Target, a bacterial anti-sigma factor antagonist: MSLQITSSQSDAGVMIKLTGTVDTKTAPDLLLKLTELDLPSLSELKVDMHEMTFMSSAGLRALLFAKQKMDQNSTLIVYGACDGVVDTIKKTGLTQAIVISEE

Starting nanobody, numbered sequentially along the chain: QVQLQESGGGLVQAGGSLRLSCAASGSIFSFIYMGWYRQAPGKQREFVAISDGESTVYAGSVKGRFTISRDNAKNTVYLQMNSLEPEDTAVYYCNVFIFLGDYWGQGTQVTVSA

Here is the predicted structure of the unmutated complex.
Amino acid sequence: MSLQITSSQSDAGVMIKLTGTVDTKTAPDLLLKLTELDLPSLSELKVDMHEMTFMSSAGLRALLFAKQKMDQNSTLIVYGACDGVVDTIKKTGLTQAIVISEE
Amino acid sequence: QVQLQESGGGLVQAGGSLRLSCAASGSIFSFIYMGWYRQAPGKQREFVAISDGESTVYAGSVKGRFTISRDNAKNTVYLQMNSLEPEDTAVYYCNVFIFLGDYWGQGTQVTVSA
């Protein structure tokens, strides 16, 4: 199982694209990428999950970690998440911390 | 709600070693991440190391020289710093993340002389 992470920056914020699987083995790679961002200065972090096949609870914890490092008025937005990931975010009550795009 | 107490900082010559400790108190919740950041004078605070108890993540500049470990029974995280260089001089901050909470210590000074 593997995970590929790419990022792009703009004046509006940062977008990261996740390809593959975020599980116990790859979640540390996601966490490292997030810690490399200047999170306190971001108003928006977009996470593109269109090519992601699975995200474990370890991956969600990494995203929550990133949101907590961001400004309290900032937004972490998830795009293209599969139904399983969306359901998990909703049933764990994380929709106030993680915004789910309907795209 | 969570209090963090760092210790173990000090002055050391280049090539030396130090071990930092950070004890967490005030809450009985399990800690998700425990880690270390540092801030050199005139620079932004930067990531050093983090652990979730099973996995560890290191900044590239310290990988291979620093080792993070946890004692969950004591709610304590350690940073073993070997092969120290003058560029490692900074205030080192303990950071603890629990679900919906992010906590920081007061910092401990590490100074590495040539």

All structures and binding outcomes here are computational predictions, and none has been measured.

## Step 1

The starting nanobody, the first template for editing, receives F97L, I98L and G101R in CDR3. F97 lies against target L64, F65 and Q68, while the other two make no stable contact. The variant comes out behind in the prediction. L97 no longer reaches L64, R101 only grazes Q68, and binder F99 and W104 lose target L94 and K69. These losses may outweigh a new salt bridge from binder D52 to target R61.

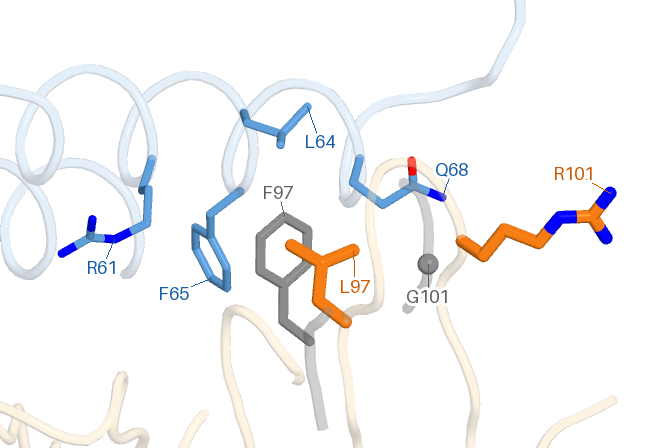
F97L and G101R near target R61, L64, F65 and Q68, with old side chains gray, new ones orange and target residues blue. In every panel, a dashed line is a polar contact in that particular model; the description keeps to bonds found in a majority of the models.

## Step 2

Y33L (CDR1) replaces a tyrosine that contacts target L31 and F65 and hydrogen-bonds to the A62 backbone. D102V (CDR3) replaces an aspartate salt-bridged to target K69. Together they are predicted to be severely damaging. No reliable binding mode emerges, perhaps because neither hydrocarbon side chain can supply the polar bond it displaces.

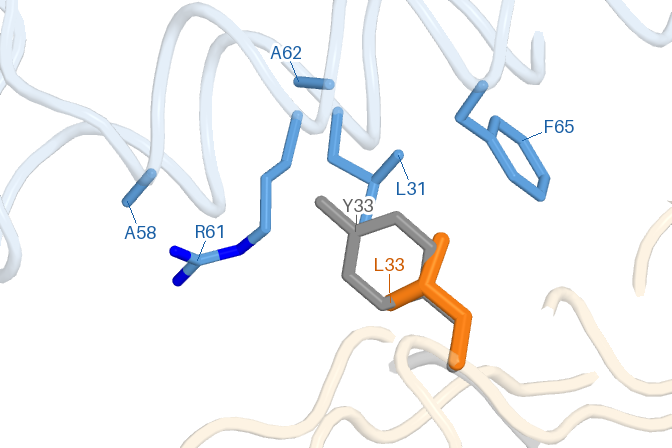
Y33L, overlaid on the template's pose, near target L31, A62 and F65.

## Step 3

I32T alters a CDR1 residue resting against target R61, and F97M replaces the ring beside target L64, F65 and Q68. The pair is predicted to weaken binding. The smaller T32 only brushes R61, and M97 trades L64 for K69. The neighboring contacts shift as in step 1, suggesting that replacing F97 resettles this interface.

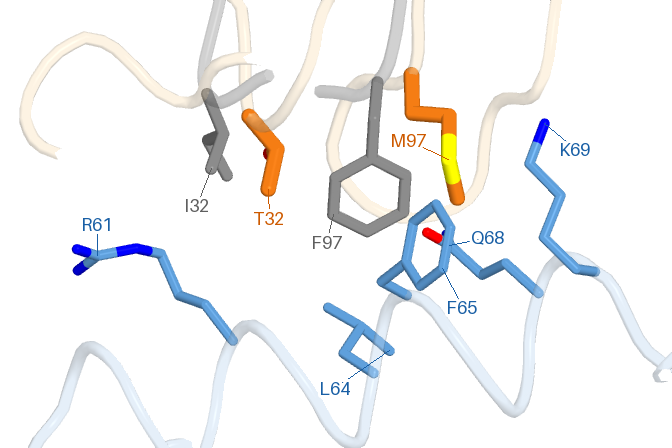
F97M and I32T near target R61, L64, F65, Q68 and K69.

## Step 4

V57Y enlarges a CDR2 residue touching target P28 and L32, while N95Q lengthens a CDR3 residue hydrogen-bonded to target K69. The variant falls far behind in the prediction. Its placement is uncertain, so crowding by the ring and a misplaced amide are only possible explanations.

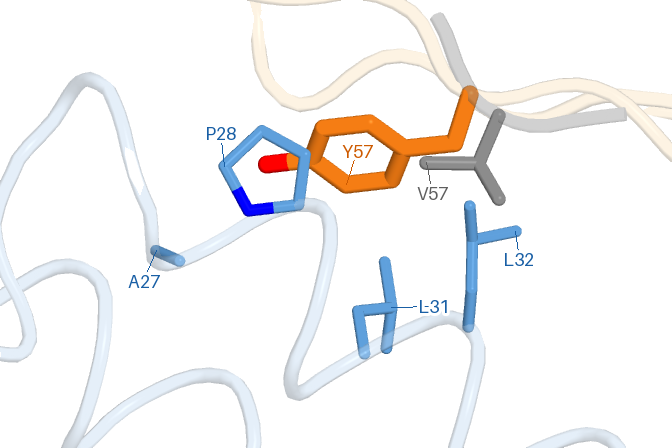
V57Y near target A27, P28, L31 and L32.

## Step 5

S55D changes a CDR2 serine at the fringe of target P28. F97Y and F99W enlarge the CDR3 rings that share target L64, with F99 also touching L94. Binding is predicted to weaken greatly. No dependable complex is modelled; added charge and bulk may both suit these largely nonpolar surfaces poorly.

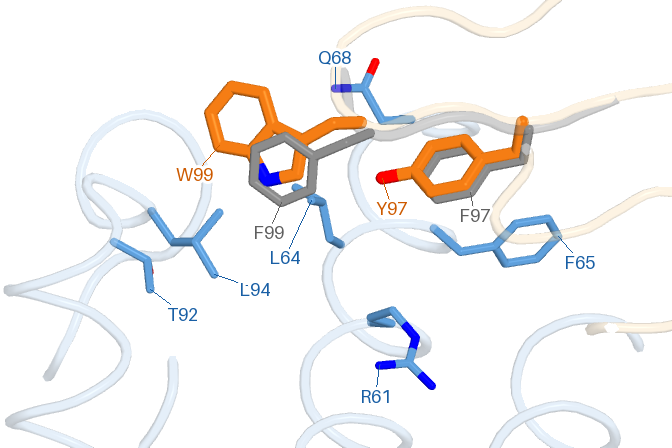
F97Y and F99W near target L64, F65, Q68 and L94.

## Step 6

S55T adds a methyl group near target P28, and F99Y adds a hydroxyl to the ring against target L64 and L94. The prediction puts this variant behind the template. Yet T55 makes fuller contact with P28, and Y99 keeps both leucines while hydrogen-bonding to the target T92 backbone. The contacts do not explain the result.

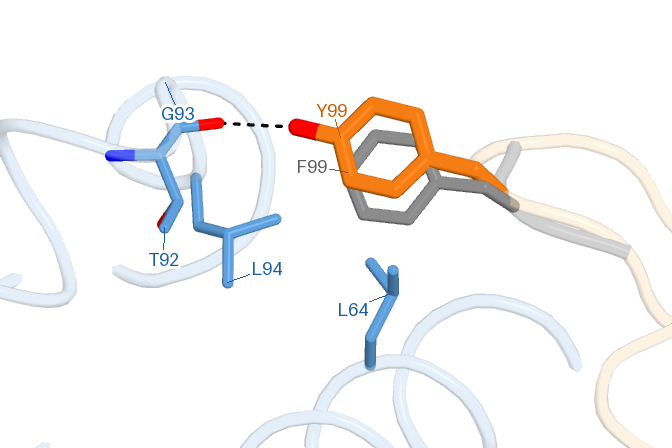
F99Y near target L64, T92, G93 and L94.

## Step 7

S55W replaces the serine skimming target P28, and F97H replaces the phenyl ring against target L64, F65 and Q68. The combination is predicted to be damaging. W55 covers P28 and L31, but binder I50 loses L31 and the more polar H97 misses L64. Tryptophan may displace existing packing as much as it adds any.

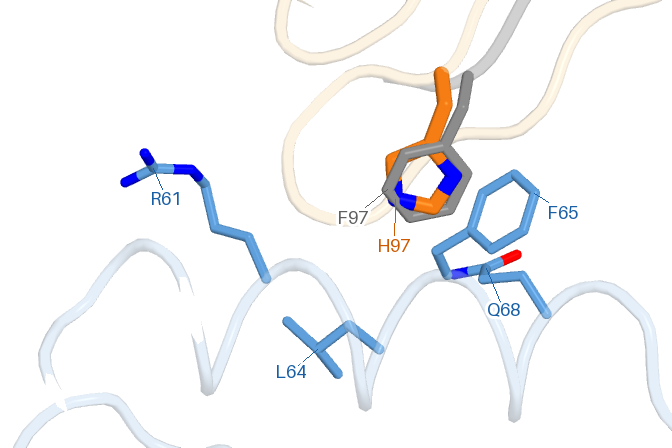
F97H near target R61, L64, F65 and Q68.

## Step 8

Y33G and I50Y (CDR2) change two residues that share target L31 and F65, with Y33 also bonding to the A62 backbone. Predicted binding weakens. Y50 retains the isoleucine's contacts, but G33 has none. Binder D52 and E54 gain salt bridges to target R61, which apparently do not compensate for the missing side chain.

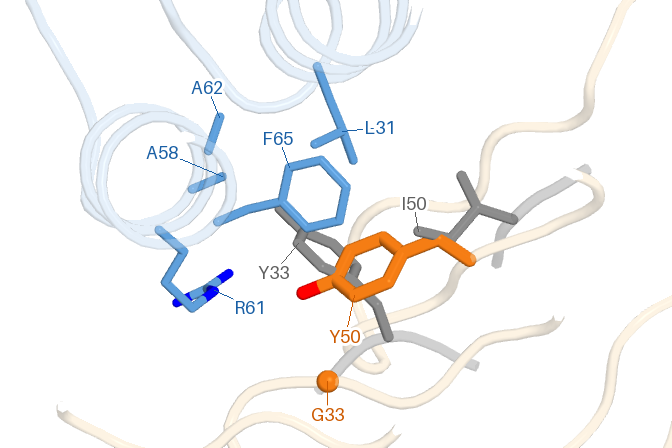
I50Y and Y33G near target L31, R61, A62 and F65.

## Step 9

Y33L, L100W and D102Q replace, respectively, the tyrosine at target L31, A62 and F65, a CDR3 leucine grazing target Q68, and the charged partner of target K69. This variant comes out far behind in the prediction. It has no well-defined pose and, as in step 2, the loss of both polar bonds may be responsible.

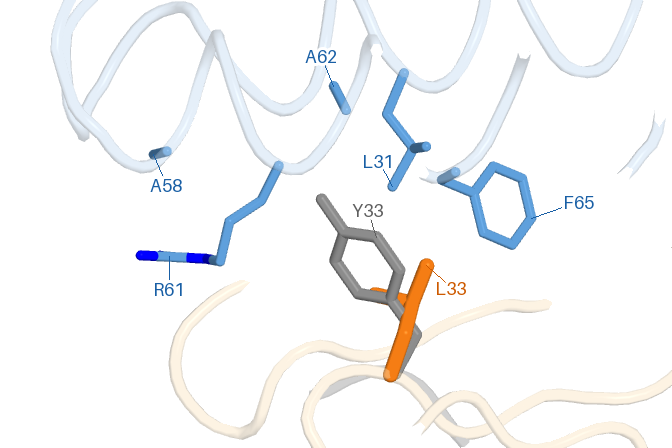
Y33L, superimposed on the template's pose, near target L31, A62 and F65.

## Step 10

I32D, Y33H and S55Q alter residues that meet target R61, the L31/A62/F65 patch and the edge of P28, respectively. The predicted damage is large. The binder cannot be placed with confidence, possibly because polar groups replace hydrophobic packing in CDR1, even though aspartate could in principle pair with R61.

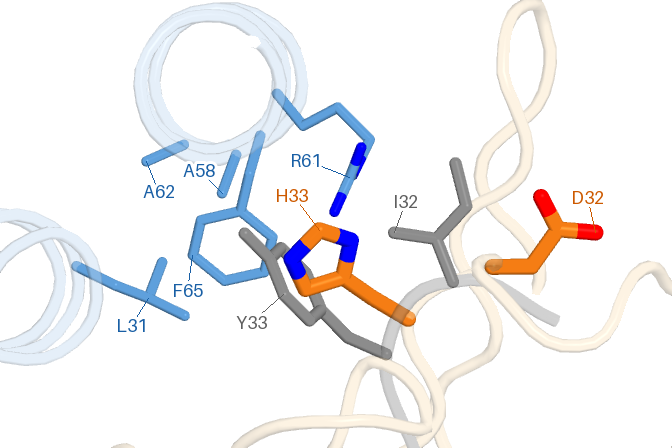
Y33H and I32D near target L31, R61, A62 and F65.

## Step 11

I50H changes the isoleucine against target L31 and F65, and F99L changes the ring against target L64 and L94. These edits are predicted to weaken binding sharply. No trustworthy pose shows why, although histidine may be too polar for the patch that I50 covers.

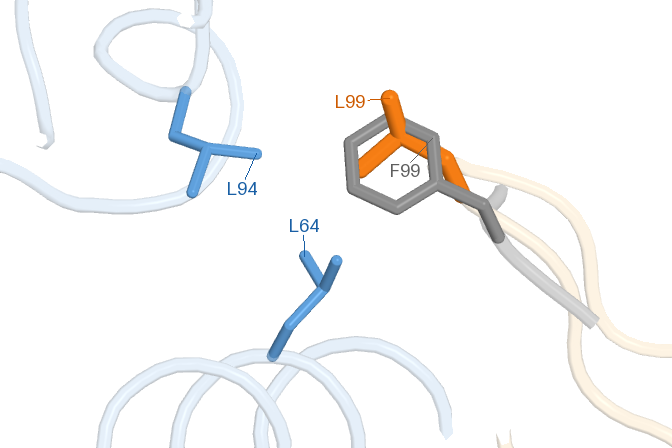
F99L near target L64 and L94.

## Step 12

N95L and D102I replace the polar partners of target K69, while L100Q changes the leucine just reaching target Q68. The prediction leaves the variant well behind the template, by a wide margin. The binding mode is unresolved, but the lysine would plausibly face hydrocarbon in place of its hydrogen bond and countercharge.

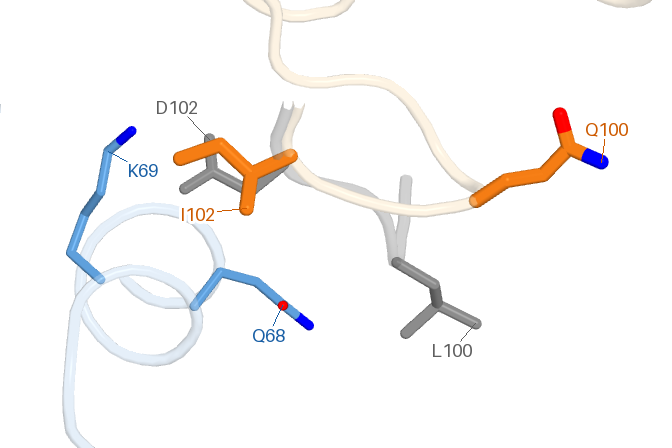
D102I and L100Q, overlaid on the template's pose, near target Q68 and K69.

## Step 13

F99L, at target L64 and L94, is now combined with D102N, at the salt bridge to target K69. The pair is predicted to be highly damaging. No credible pose is found. Asparagine preserves aspartate's shape without its charge, hinting that the charge matters, but F99L also appears in step 11 and could be responsible.

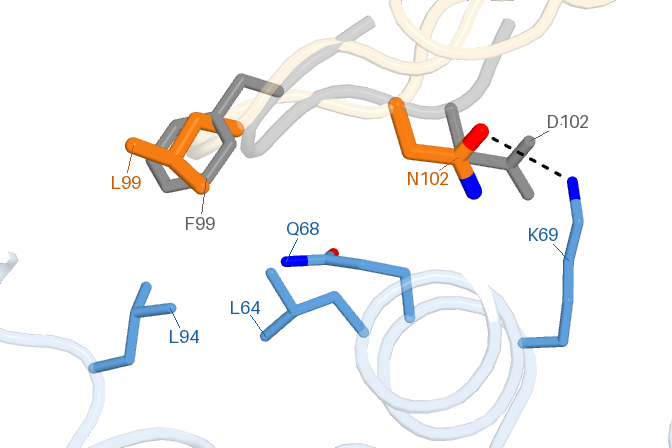
F99L and D102N near target L64, Q68, K69 and L94.

## Step 14

S55F replaces the serine bordering target P28, and F99P replaces the ring against target L64 and L94. The pair is predicted to strengthen binding, and this variant becomes the template. F55 covers P28 and L31 without costing binder I50 its L31 contact. P99 gives up L94 but keeps L64 and forms a backbone hydrogen bond to target Q68. Added hydrophobic burial, a reshaped CDR3 or both could explain the gain.

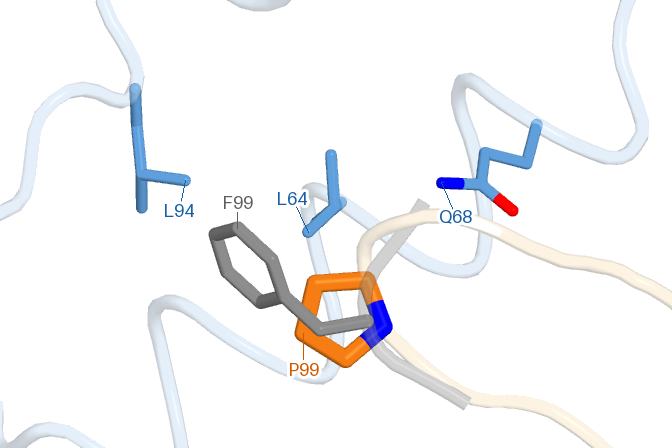
F99P near target L64, Q68 and L94.

## Step 15

The new template receives Y33M, G53L (CDR2) and F97L. Y33 contacts target L31, A62 and F65, G53 has no stable partner, and F97 contacts target L64, F65 and Q68. The variant comes out ahead in the prediction and is carried forward.

M33 loses the backbone bond but spans L31, R61 and F65. L53 also lies against R61, while binder D52 forms a salt bridge to it and binder E54 hydrogen-bonds to target T24. Both L97 and P99 lose their packing with L64. Enclosing the arginine may offset this, and the contrast with step 1 suggests that the effect of F97L depends on its companions.

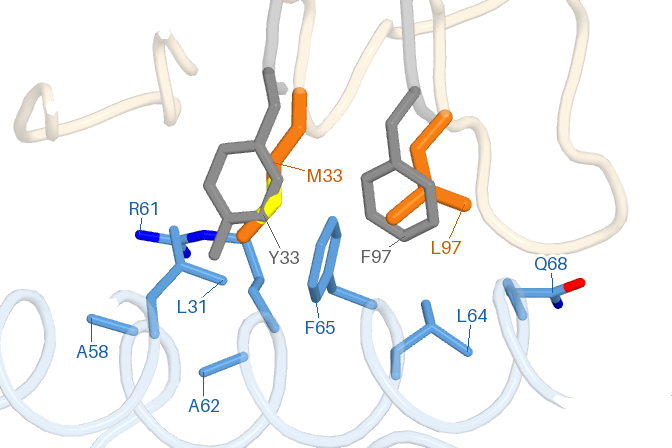
Y33M and F97L near target L31, R61, L64, F65 and Q68.

## Step 16

F31P changes a CDR1 residue with no stable target contact, and P99G replaces a proline now only skirting target L64 and Q68. The edits are predicted to be advantageous and are kept. Neither new residue adds a contact, but binder L100 now meets target L64 and Q96 and hydrogen-bonds to Q68 through its backbone. Binder M33 loses target L31, and L97 loses F65. Glycine's flexibility may let CDR3 settle closer, although an effect of P31 cannot be excluded.

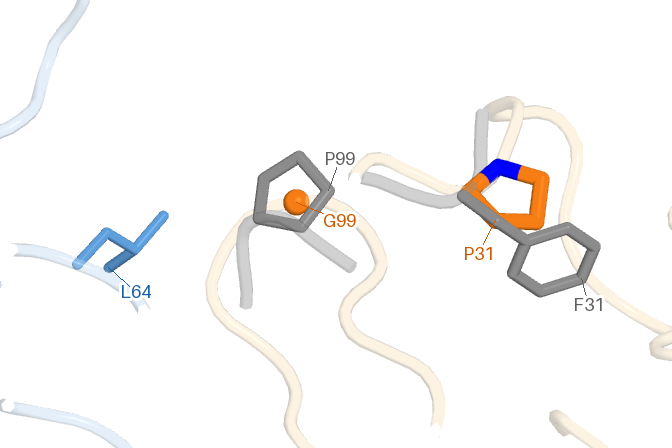
P99G and F31P, with target L64.

## What the predictions favor

The step 16 design is the best overall and is predicted to bind far more strongly than the start. It carries F31P, Y33M, G53L, S55F, F97L and F99G.

Final sequence: QVQLQESGGGLVQAGGSLRLSCAASGSIFSPIMMGWYRQAPGKQREFVAISDLEFTVYAGSVKGRFTISRDNAKNTVYLQMNSLEPEDTAVYYCNVLIGLGDYWGQGTQVTVSA

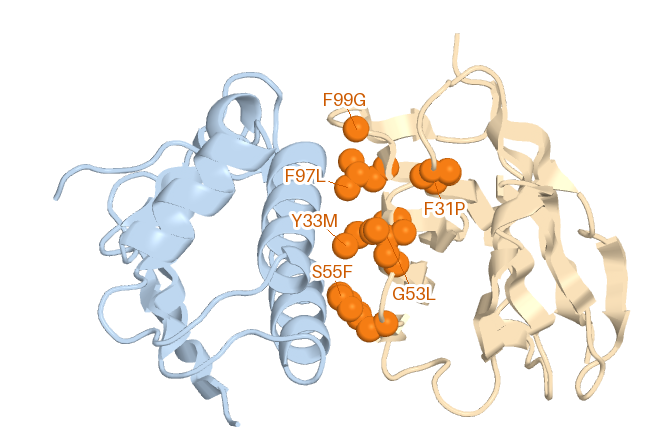
The final complex, with the target pale blue, the binder pale orange and side chains that differ from the start as orange spheres.

Because edits always came in groups, individual preferences remain inferences. The predictions favor hydrophobic coverage of the target's helical face: binder I50, F55 and V57 around target P28, L31 and L32, framework F47 at T35, M33 and I50 at F65, and L97 and L100 at L64. A compact residue at binder position 99 appears compatible with a CDR3 backbone bond to target Q68.

Target R61 and K69 seem to want both packing and countercharge. R61 receives nonpolar contact from binder I32, M33 and L53, with salt bridges from D52 and E54. K69 is flanked by framework Y37 and W104 and bonded by N95 and D102.

The predictions argue against replacing binder N95 or D102, since every such variant falls far behind. They also disfavor combinations with polar replacements at binder 32 or 50, glycine, leucine or histidine at 33, or larger rings at 99.